# Nanobody substitutions against a Modestobacter dehydratase

The starting design was a 126-residue nanobody, modelled with all three CDRs against a putative pterin-4-alpha-carbinolamine dehydratase from Modestobacter.

Target sequence: MARRILLNPDELSDALEELPEWAGDVHGIHRRVKGIDFRSAARCVTALADVAEELDHHPDVEISYGNLTVHLITHSVDGVTELDVEFARRADVHLDDAGETA

Starting nanobody: QVQLVESGGGLVQAGDSLRLSCAASGRTFDHAAMGWFRQALGKEREFVAVISWRGRRTYYTDSVKGRFTISRDNAKNTVYLQMNSLKPEDTAVYYCARKQPFVALSERRDEDYYYWGQGTQVTVSS

In silico complex, binder last:
Amino acid sequence: MARRILLNPDELSDALEELPEWAGDVHGIHRRVKGIDFRSAARCVTALADVAEELDHHPDVEISYGNLTVHLITHSVDGVTELDVEFARRADVHLDDAGETA
Amino acid sequence: QVQLVESGGGLVQAGDSLRLSCAASGRTFDHAAMGWFRQALGKEREFVAVISWRGRRTYYTDSVKGRFTISRDNAKNTVYLQMNSLKPEDTAVYYCARKQPFVALSERRDEDYYYWGQGTQVTVSS
Repeated sequence: MARRILLNPDELSDALEELPEWAGDVHGIHRRVKGIDFRSAARCVTALADVAEELDHHPDVEISYGNLTVHLITHSVDGVTELDVEFARRADVHLDDAGETA
Repeated sequence: QVQLVESGGGLVQAGDSLRLSCAASGRTFDHAAMGWFRQALGKEREFVAVISWRGRRTYYTDSVKGRFTISRDNAKNTVYLQMNSLKPEDTAVYYCARKQPFVALSERRDEDYYYWGQGTQVTVSS
């Protein structure tokens, strides 16, 4: 179980090397899936809910016409933690799939 | 005070190789992905290559894949572009730039970069 320990800039940079679709800094990271219709975005968010339950950690999600954006921060410590990075890793499975089939 | 300085350009024959360098002063490269762009006379500046901060991820425009290699030496604050099997179509001014920190490495647009260098001319004769 990943802990809610803040990443410093070097640690986050190392994590983002493995998450090339994610961007941000120690105050929050995000990924945007472009060219996705609303129904596909909603289906993807439903899949992300399973990840959120497994980790007891919830993203902020934005669906705009043609875009799905997932934002990650651990609000209790006001920054990006290992838990956010773990969420991003698991989310990529679903976000990659959504980008391909949308 | 941040400056990027490109060097290594010149006039070469088709099939030749060149190595471009992009040197930074200050803390320009700290945690930054760095990119190379080029602008041919009368055309818009186009993406060539990008390298992540640790150098584990690289992306190239299709026309240079297999011929160009981007690399970096963070101890020297320098980014390189090794250009092999050069073609007349590669003739351009080559620029390096720092990628915006809030844009994913996979994004390749000119607007996703800043702190542009002055450029170095590469001319490939047939």

Numbering is sequential along each chain and follows no antibody scheme. All structures and binding outcomes here were computed, not measured.

CDR1 and CDR2 faced an acidic helix. Binder H31 lay against target P9, D10 and S13, while binder S52, W53, R54, R56 and R57 converged on target E17, with salt bridges to the neighbouring D14 and E18. CDR3 covered the following loop and strand, from target P20 to D25, and binder E107 paired with target K34.

Each mutant was compared with the reference, meaning the best design up to that point.

## S106→T

The S106→T mutant was predicted to perform better than the starting design. Threonine kept this CDR3 position's hydrogen bond to target E21 and added packing against P20 and E21, probably through its extra methyl group. The substitution was carried forward.

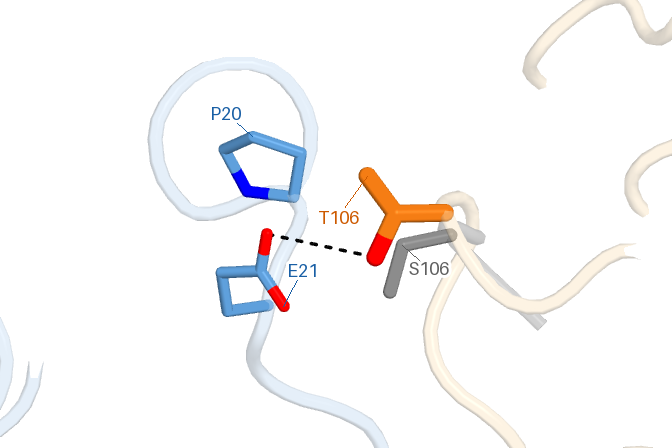
Binder S106→T beside target P20 and E21, with the old side chain gray, the new one orange and target residues blue. These views use one predicted model apiece and draw its polar contacts as dashes; the text goes by what most predictions agree on, which may be fewer bonds.

## R54→K

R54→K left the modelled stability of the complex about unchanged. In the reference, this CDR2 arginine formed salt bridges with target D10 and D14. Lysine gave up the D10 bridge but kept the D14 and E17 contacts and settled against target S13, apparently an even trade. The reference retained arginine.

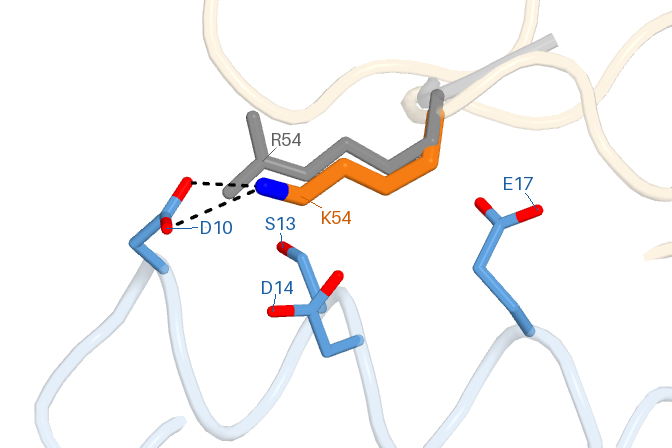
Binder R54→K with target D10, S13, D14 and E17.

## S52→G + R56→Y + Y59→G + P101→S

The computed verdict on S52→G + R56→Y + Y59→G + P101→S was strongly detrimental. In CDR2, S52 had hydrogen-bonded to target E17, R56 had paired with target D14 and E18, and Y59 had grazed target P20. P101 in CDR3 had no persistent contact. The mutant could not be placed reliably and was dropped. Losing polar contacts to the helix was a plausible cause, but no single substitution could be blamed.

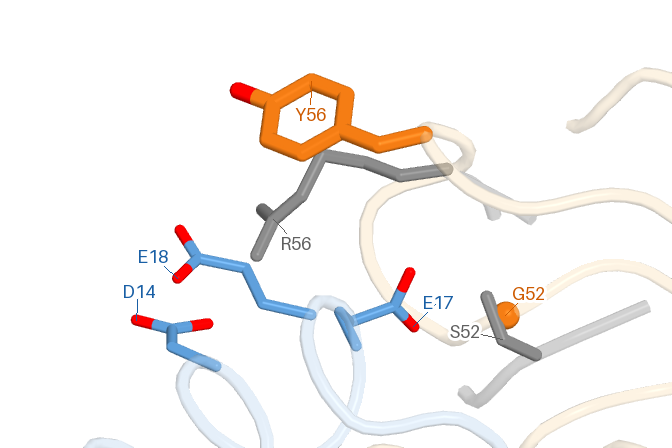
Binder R56→Y and S52→G with target D14, E17 and E18.

## V103→Y

With V103→Y, predicted recognition of the target was essentially intact. Both side chains at this CDR3 position only brushed target A23. Nearby, binder P101 gained a backbone hydrogen bond to target G24, while binder F102 lost its packing on target G24 and D25. These shifts may have cancelled, and the reference stood.

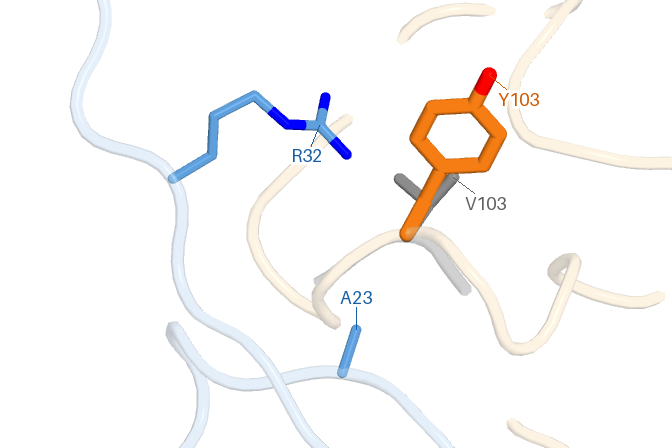
Binder V103→Y with target A23 and R32.

## H31→R + W53→Y + R54→K + R57→K

The H31→R + W53→Y + R54→K + R57→K mutant outperformed the reference in the predictions. In CDR1, R31 stayed against target P9 without histidine's hydrogen bond to D10. In CDR2, Y53 rested on target S13, whereas W53 had made a backbone hydrogen bond to target E17. Binder K54 kept its predecessor's contacts and added packing on target S13. Binder K57 kept the salt bridge to target E18 and exchanged a hydrogen bond to the E17 backbone for packing on both glutamates.

Closer packing with the salt bridges preserved may explain the gain, though the individual contributions were not separated. All four substitutions entered the reference.

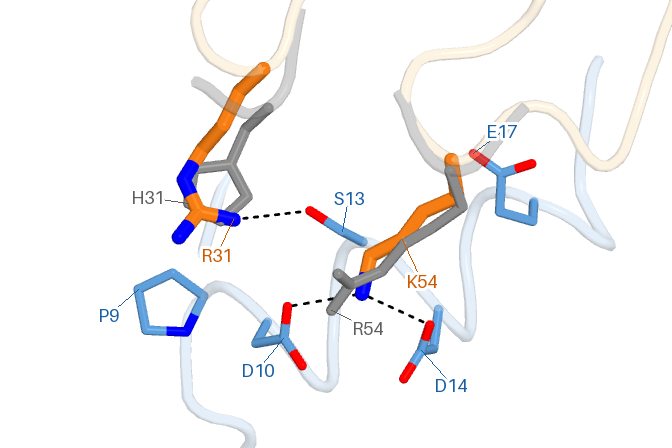
Binder R54→K and H31→R with target P9, D10, S13, D14 and E17.

## S52→E + Y53→D + K54→T + V103→I

S52→E + Y53→D + K54→T + V103→I severely destabilized the modelled complex, and no trustworthy pose emerged. Carboxylates replaced the CDR2 side chains that had met target E17 and S13, and threonine removed the charge that had paired with target D10 and D14. Binder V103 had been marginal to the interface. Repulsion from the acidic helix seemed a likely explanation, and the set was discarded.

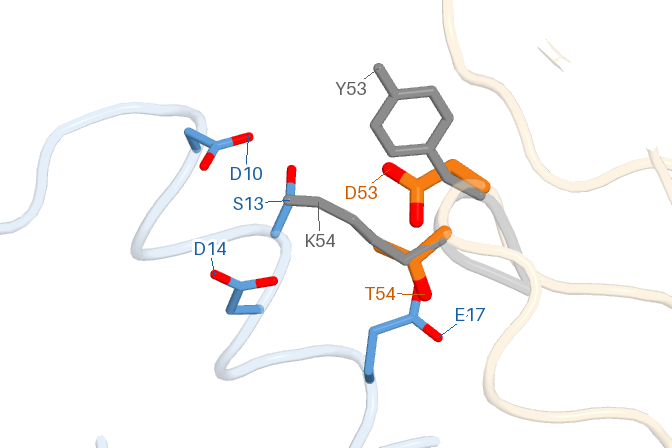
Binder K54→T and Y53→D, laid onto the earlier design's pose, with target D10, S13, D14 and E17.

## D110→R

D110→R was computed to be inconsequential. Neither residue at this CDR3 position held a lasting contact with the target, which probably explains why even a charge reversal was tolerated. Aspartate stayed.

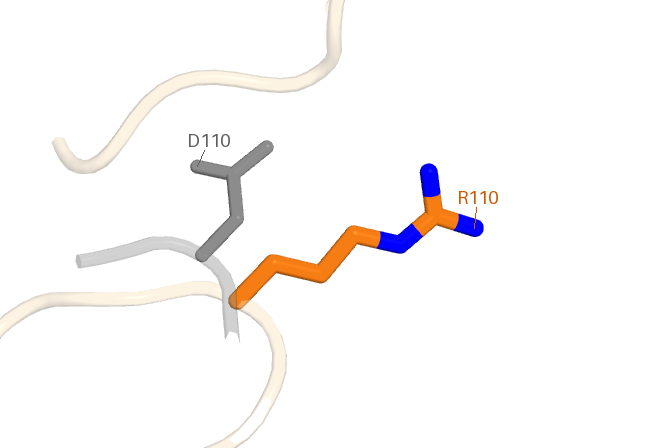
Binder D110→R, with no target residue close enough to draw.

## F102→G

In the F102→G mutant, predicted recognition was much poorer. This CDR3 phenylalanine had lain across target G24 and D25, with its backbone hydrogen-bonded to target H30. Glycine offered only a main-chain bond to G24. Contacts also shifted elsewhere: target D10, for example, paired with binder R31 instead of K54, and binder G55 and T106 gained backbone hydrogen bonds. These apparently could not make up for the missing ring and a possibly looser loop, so F102 was retained.

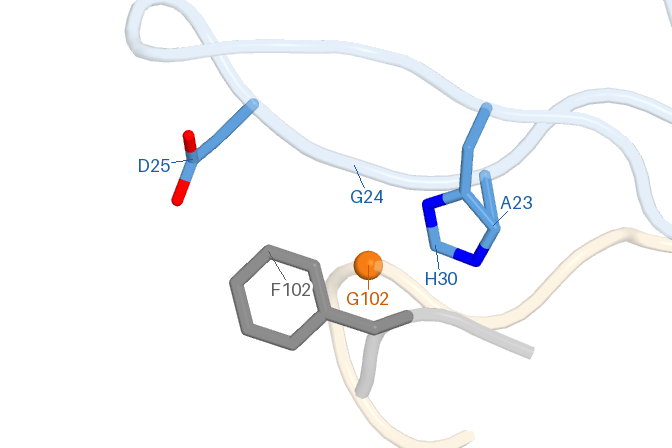
Binder F102→G with target A23, G24, D25 and H30.

## R56→L

The R56→L mutant was predicted to perform worse than the reference. Leucine preserved this CDR2 position's packing and backbone hydrogen bond with target E17, but lost the salt bridges to D14 and E18 and the hydrogen bond to the D14 backbone. A new bridge from binder R31 to target D10 seemingly did not compensate, and leucine was not kept.

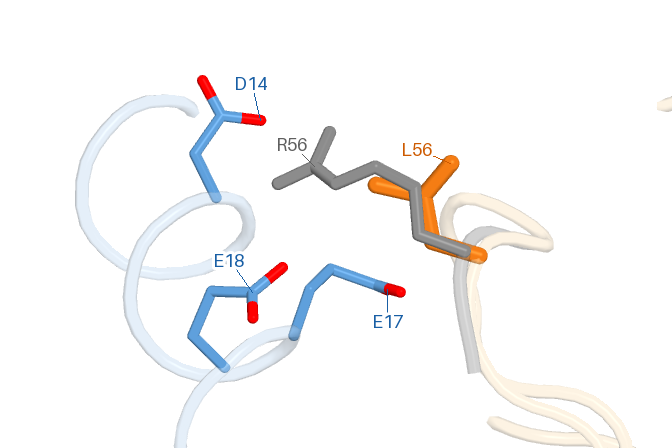
Binder R56→L with target D14, E17 and E18.

## R56→Y

R56→Y destabilized the computed complex. Tyrosine also held on to target E17 while losing D14 and E18, and binder K57 no longer packed against target E18. Since neither an aliphatic nor an aromatic replacement matched arginine, its charge probably mattered more than its bulk. R56 remained.

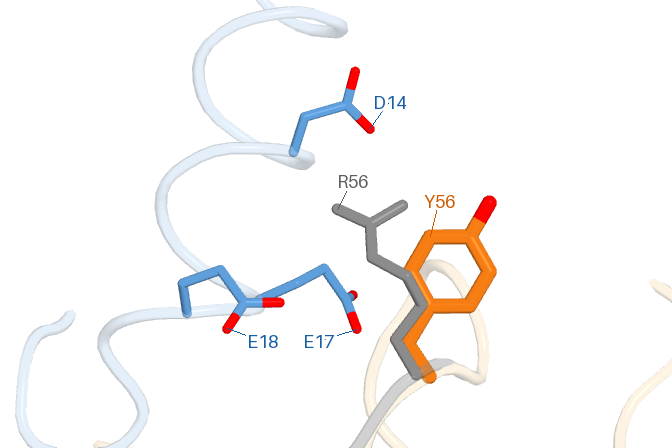
Binder R56→Y with target D14, E17 and E18.

## Y59→N

The prediction for Y59→N was strongly detrimental. In this reference the CDR2 tyrosine rested on target P20, as aromatic rings often do on proline. The shorter asparagine found no stable partner, and binder F102 lost its backbone hydrogen bond to target H30. The ring may therefore have helped seat the wider interface, and it was retained.

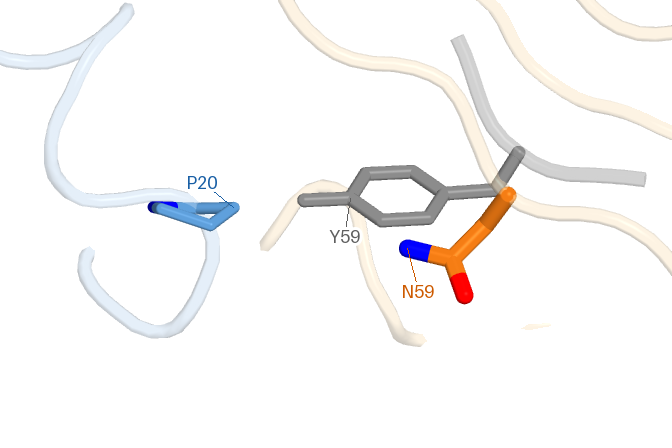
Binder Y59→N with target P20.

## K57→N

With K57→N, modelled recognition was poorer. Asparagine made hydrogen bonds to target E17, but gave up the CDR2 lysine's packing and its salt bridge to target E18. Binder R56 lost its bridge to that glutamate too. Neutral hydrogen bonds seemed an inadequate substitute for charge pairing here, and K57 stayed.

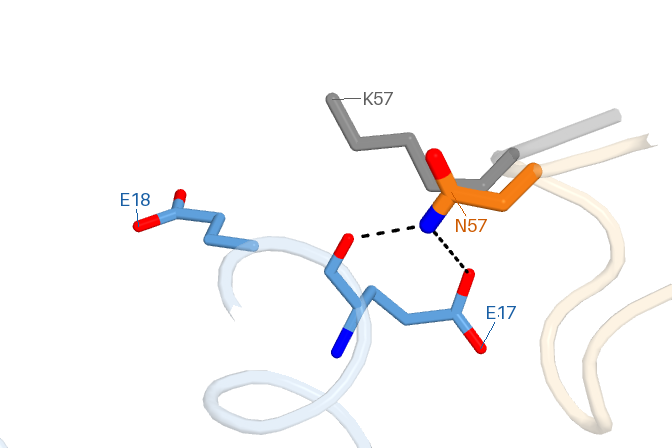
Binder K57→N with target E17 and E18.

## L105→Y

The L105→Y mutant fared far worse than the reference in the predictions. This CDR3 leucine had nestled against target P20 and shared a main-chain hydrogen bond with it. Tyrosine may have been too large for the site, but the mutant's placement was too uncertain to confirm a clash. Leucine was kept.

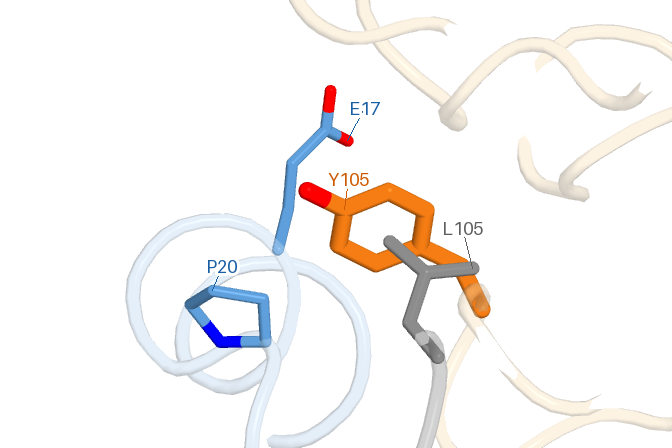
Binder L105→Y with target E17 and P20.

## Y114→D

Y114→D was predicted to stabilize the complex. Neither residue at this CDR3 position touched the target consistently, although binder R31 gained a salt bridge to target D10. The contacts did not explain how the substitution produced that change or the improvement. This mutant became the reference.

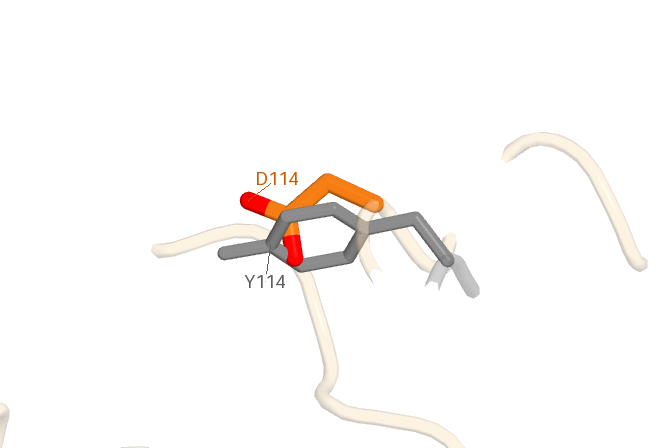
Binder Y114→D, with no target residue close enough to draw.

## R31→L

The computed verdict on R31→L was highly detrimental. The CDR1 arginine had lain against target P9 and paired with D10, whereas leucine met only target S13. The binder probably lost its hold on the start of the helix, through both charge and reach. R31 was retained.

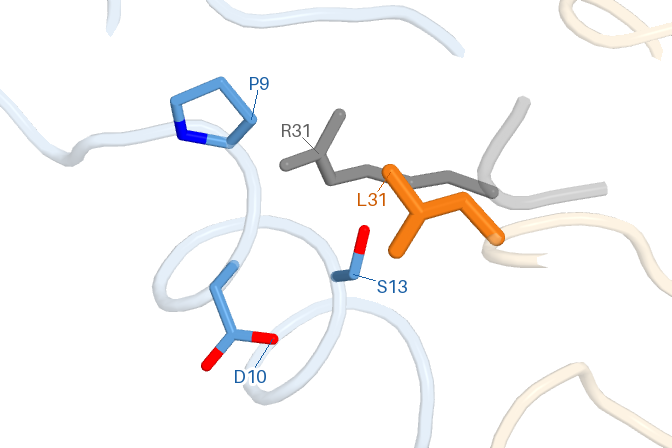
Binder R31→L with target P9, D10 and S13.

## S52→F

In the S52→F mutant, predicted recognition was far poorer, and no dependable pose was found. The CDR2 serine had hydrogen-bonded to target E17. Phenylalanine lacks that hydroxyl and may also have crowded the spot where the loop gathered around the glutamate. Serine stayed.

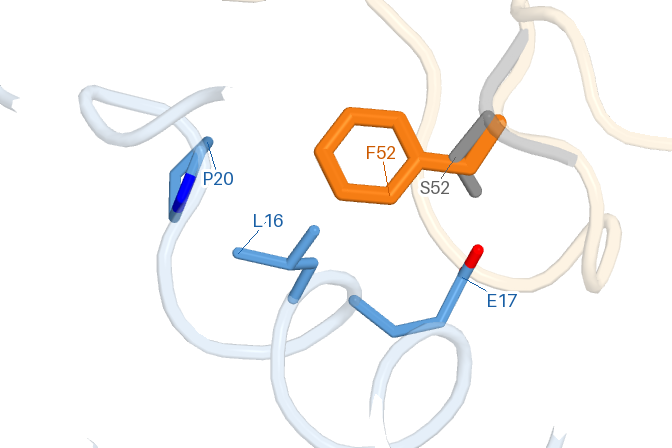
Binder S52→F, laid onto the earlier design's pose, with target L16, E17 and P20.

## R31→V + S52→I + F102→I + A104→Y

The R31→V + S52→I + F102→I + A104→Y mutant was predicted to perform far worse than the reference. It removed the polar partners of target D10 and E17 and the ring over target G24 and D25, and put a large side chain where alanine had fitted against target E21. With all three CDRs altered and no reliable pose, the damage could not be apportioned. The reference stood.

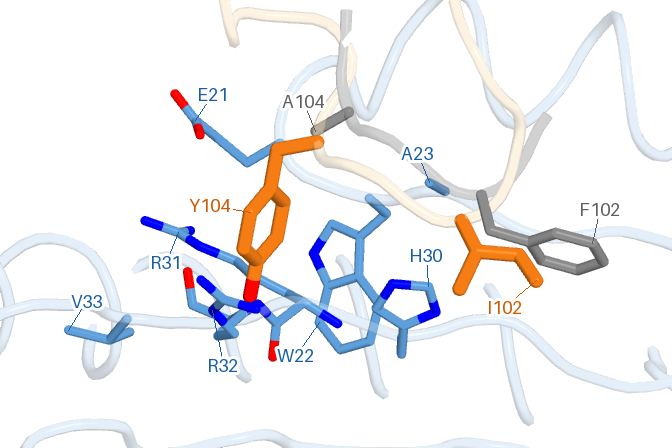
Binder F102→I and A104→Y, laid onto the earlier design's pose, with target residues including E21, W22, A23 and H30.

## The final design and what the target wants

The best design carried H31→R + W53→Y + R54→K + R57→K + S106→T + Y114→D. It was predicted to bind far better than the start, with moderate confidence in its modelled interface.

Final nanobody: QVQLVESGGGLVQAGDSLRLSCAASGRTFDRAAMGWFRQALGKEREFVAVISYKGRKTYYTDSVKGRFTISRDNAKNTVYLQMNSLKPEDTAVYYCARKQPFVALTERRDEDYDYWGQGTQVTVSS

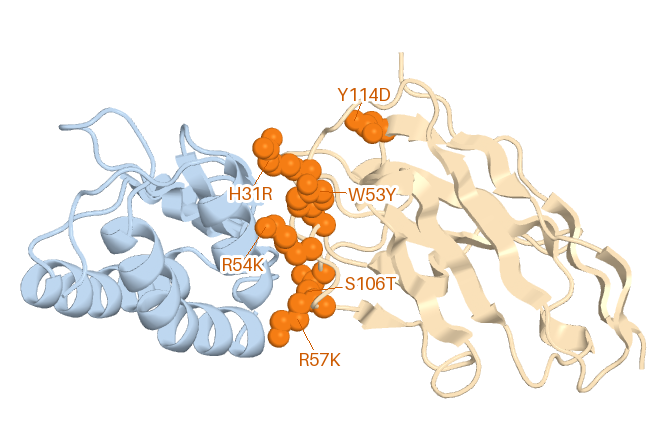
The whole final complex, with the target pale blue, the binder pale orange and side chains that differ from the start as orange spheres.

Along the target's acidic helix, the predictions favored long, positive binder side chains: arginine at 31 for target D10, lysine or arginine at 54 for D14, arginine at 56 for D14 and E18, and lysine at 57 for E18. Among them, they favored a small serine at binder 52, hydrogen-bonded to target E17.

Over the target's loop and strand, they favored well-fitted packing: binder Y59 and L105 on target P20, binder T106 on target P20 and E21, and binder F102 on target G24 and D25. Binder positions 103 and 110 each tolerated the single substitution tried, and aspartate was preferred at 114 for reasons that remained unclear.

The changes to avoid, on these predictions, were neutral replacements at binder 31, 56 or 57, loss of the rings at 59 or 102, and bulky aromatics at 52 or 105. Acidic residues in CDR2 also looked unfavorable, although they were tried only in combination.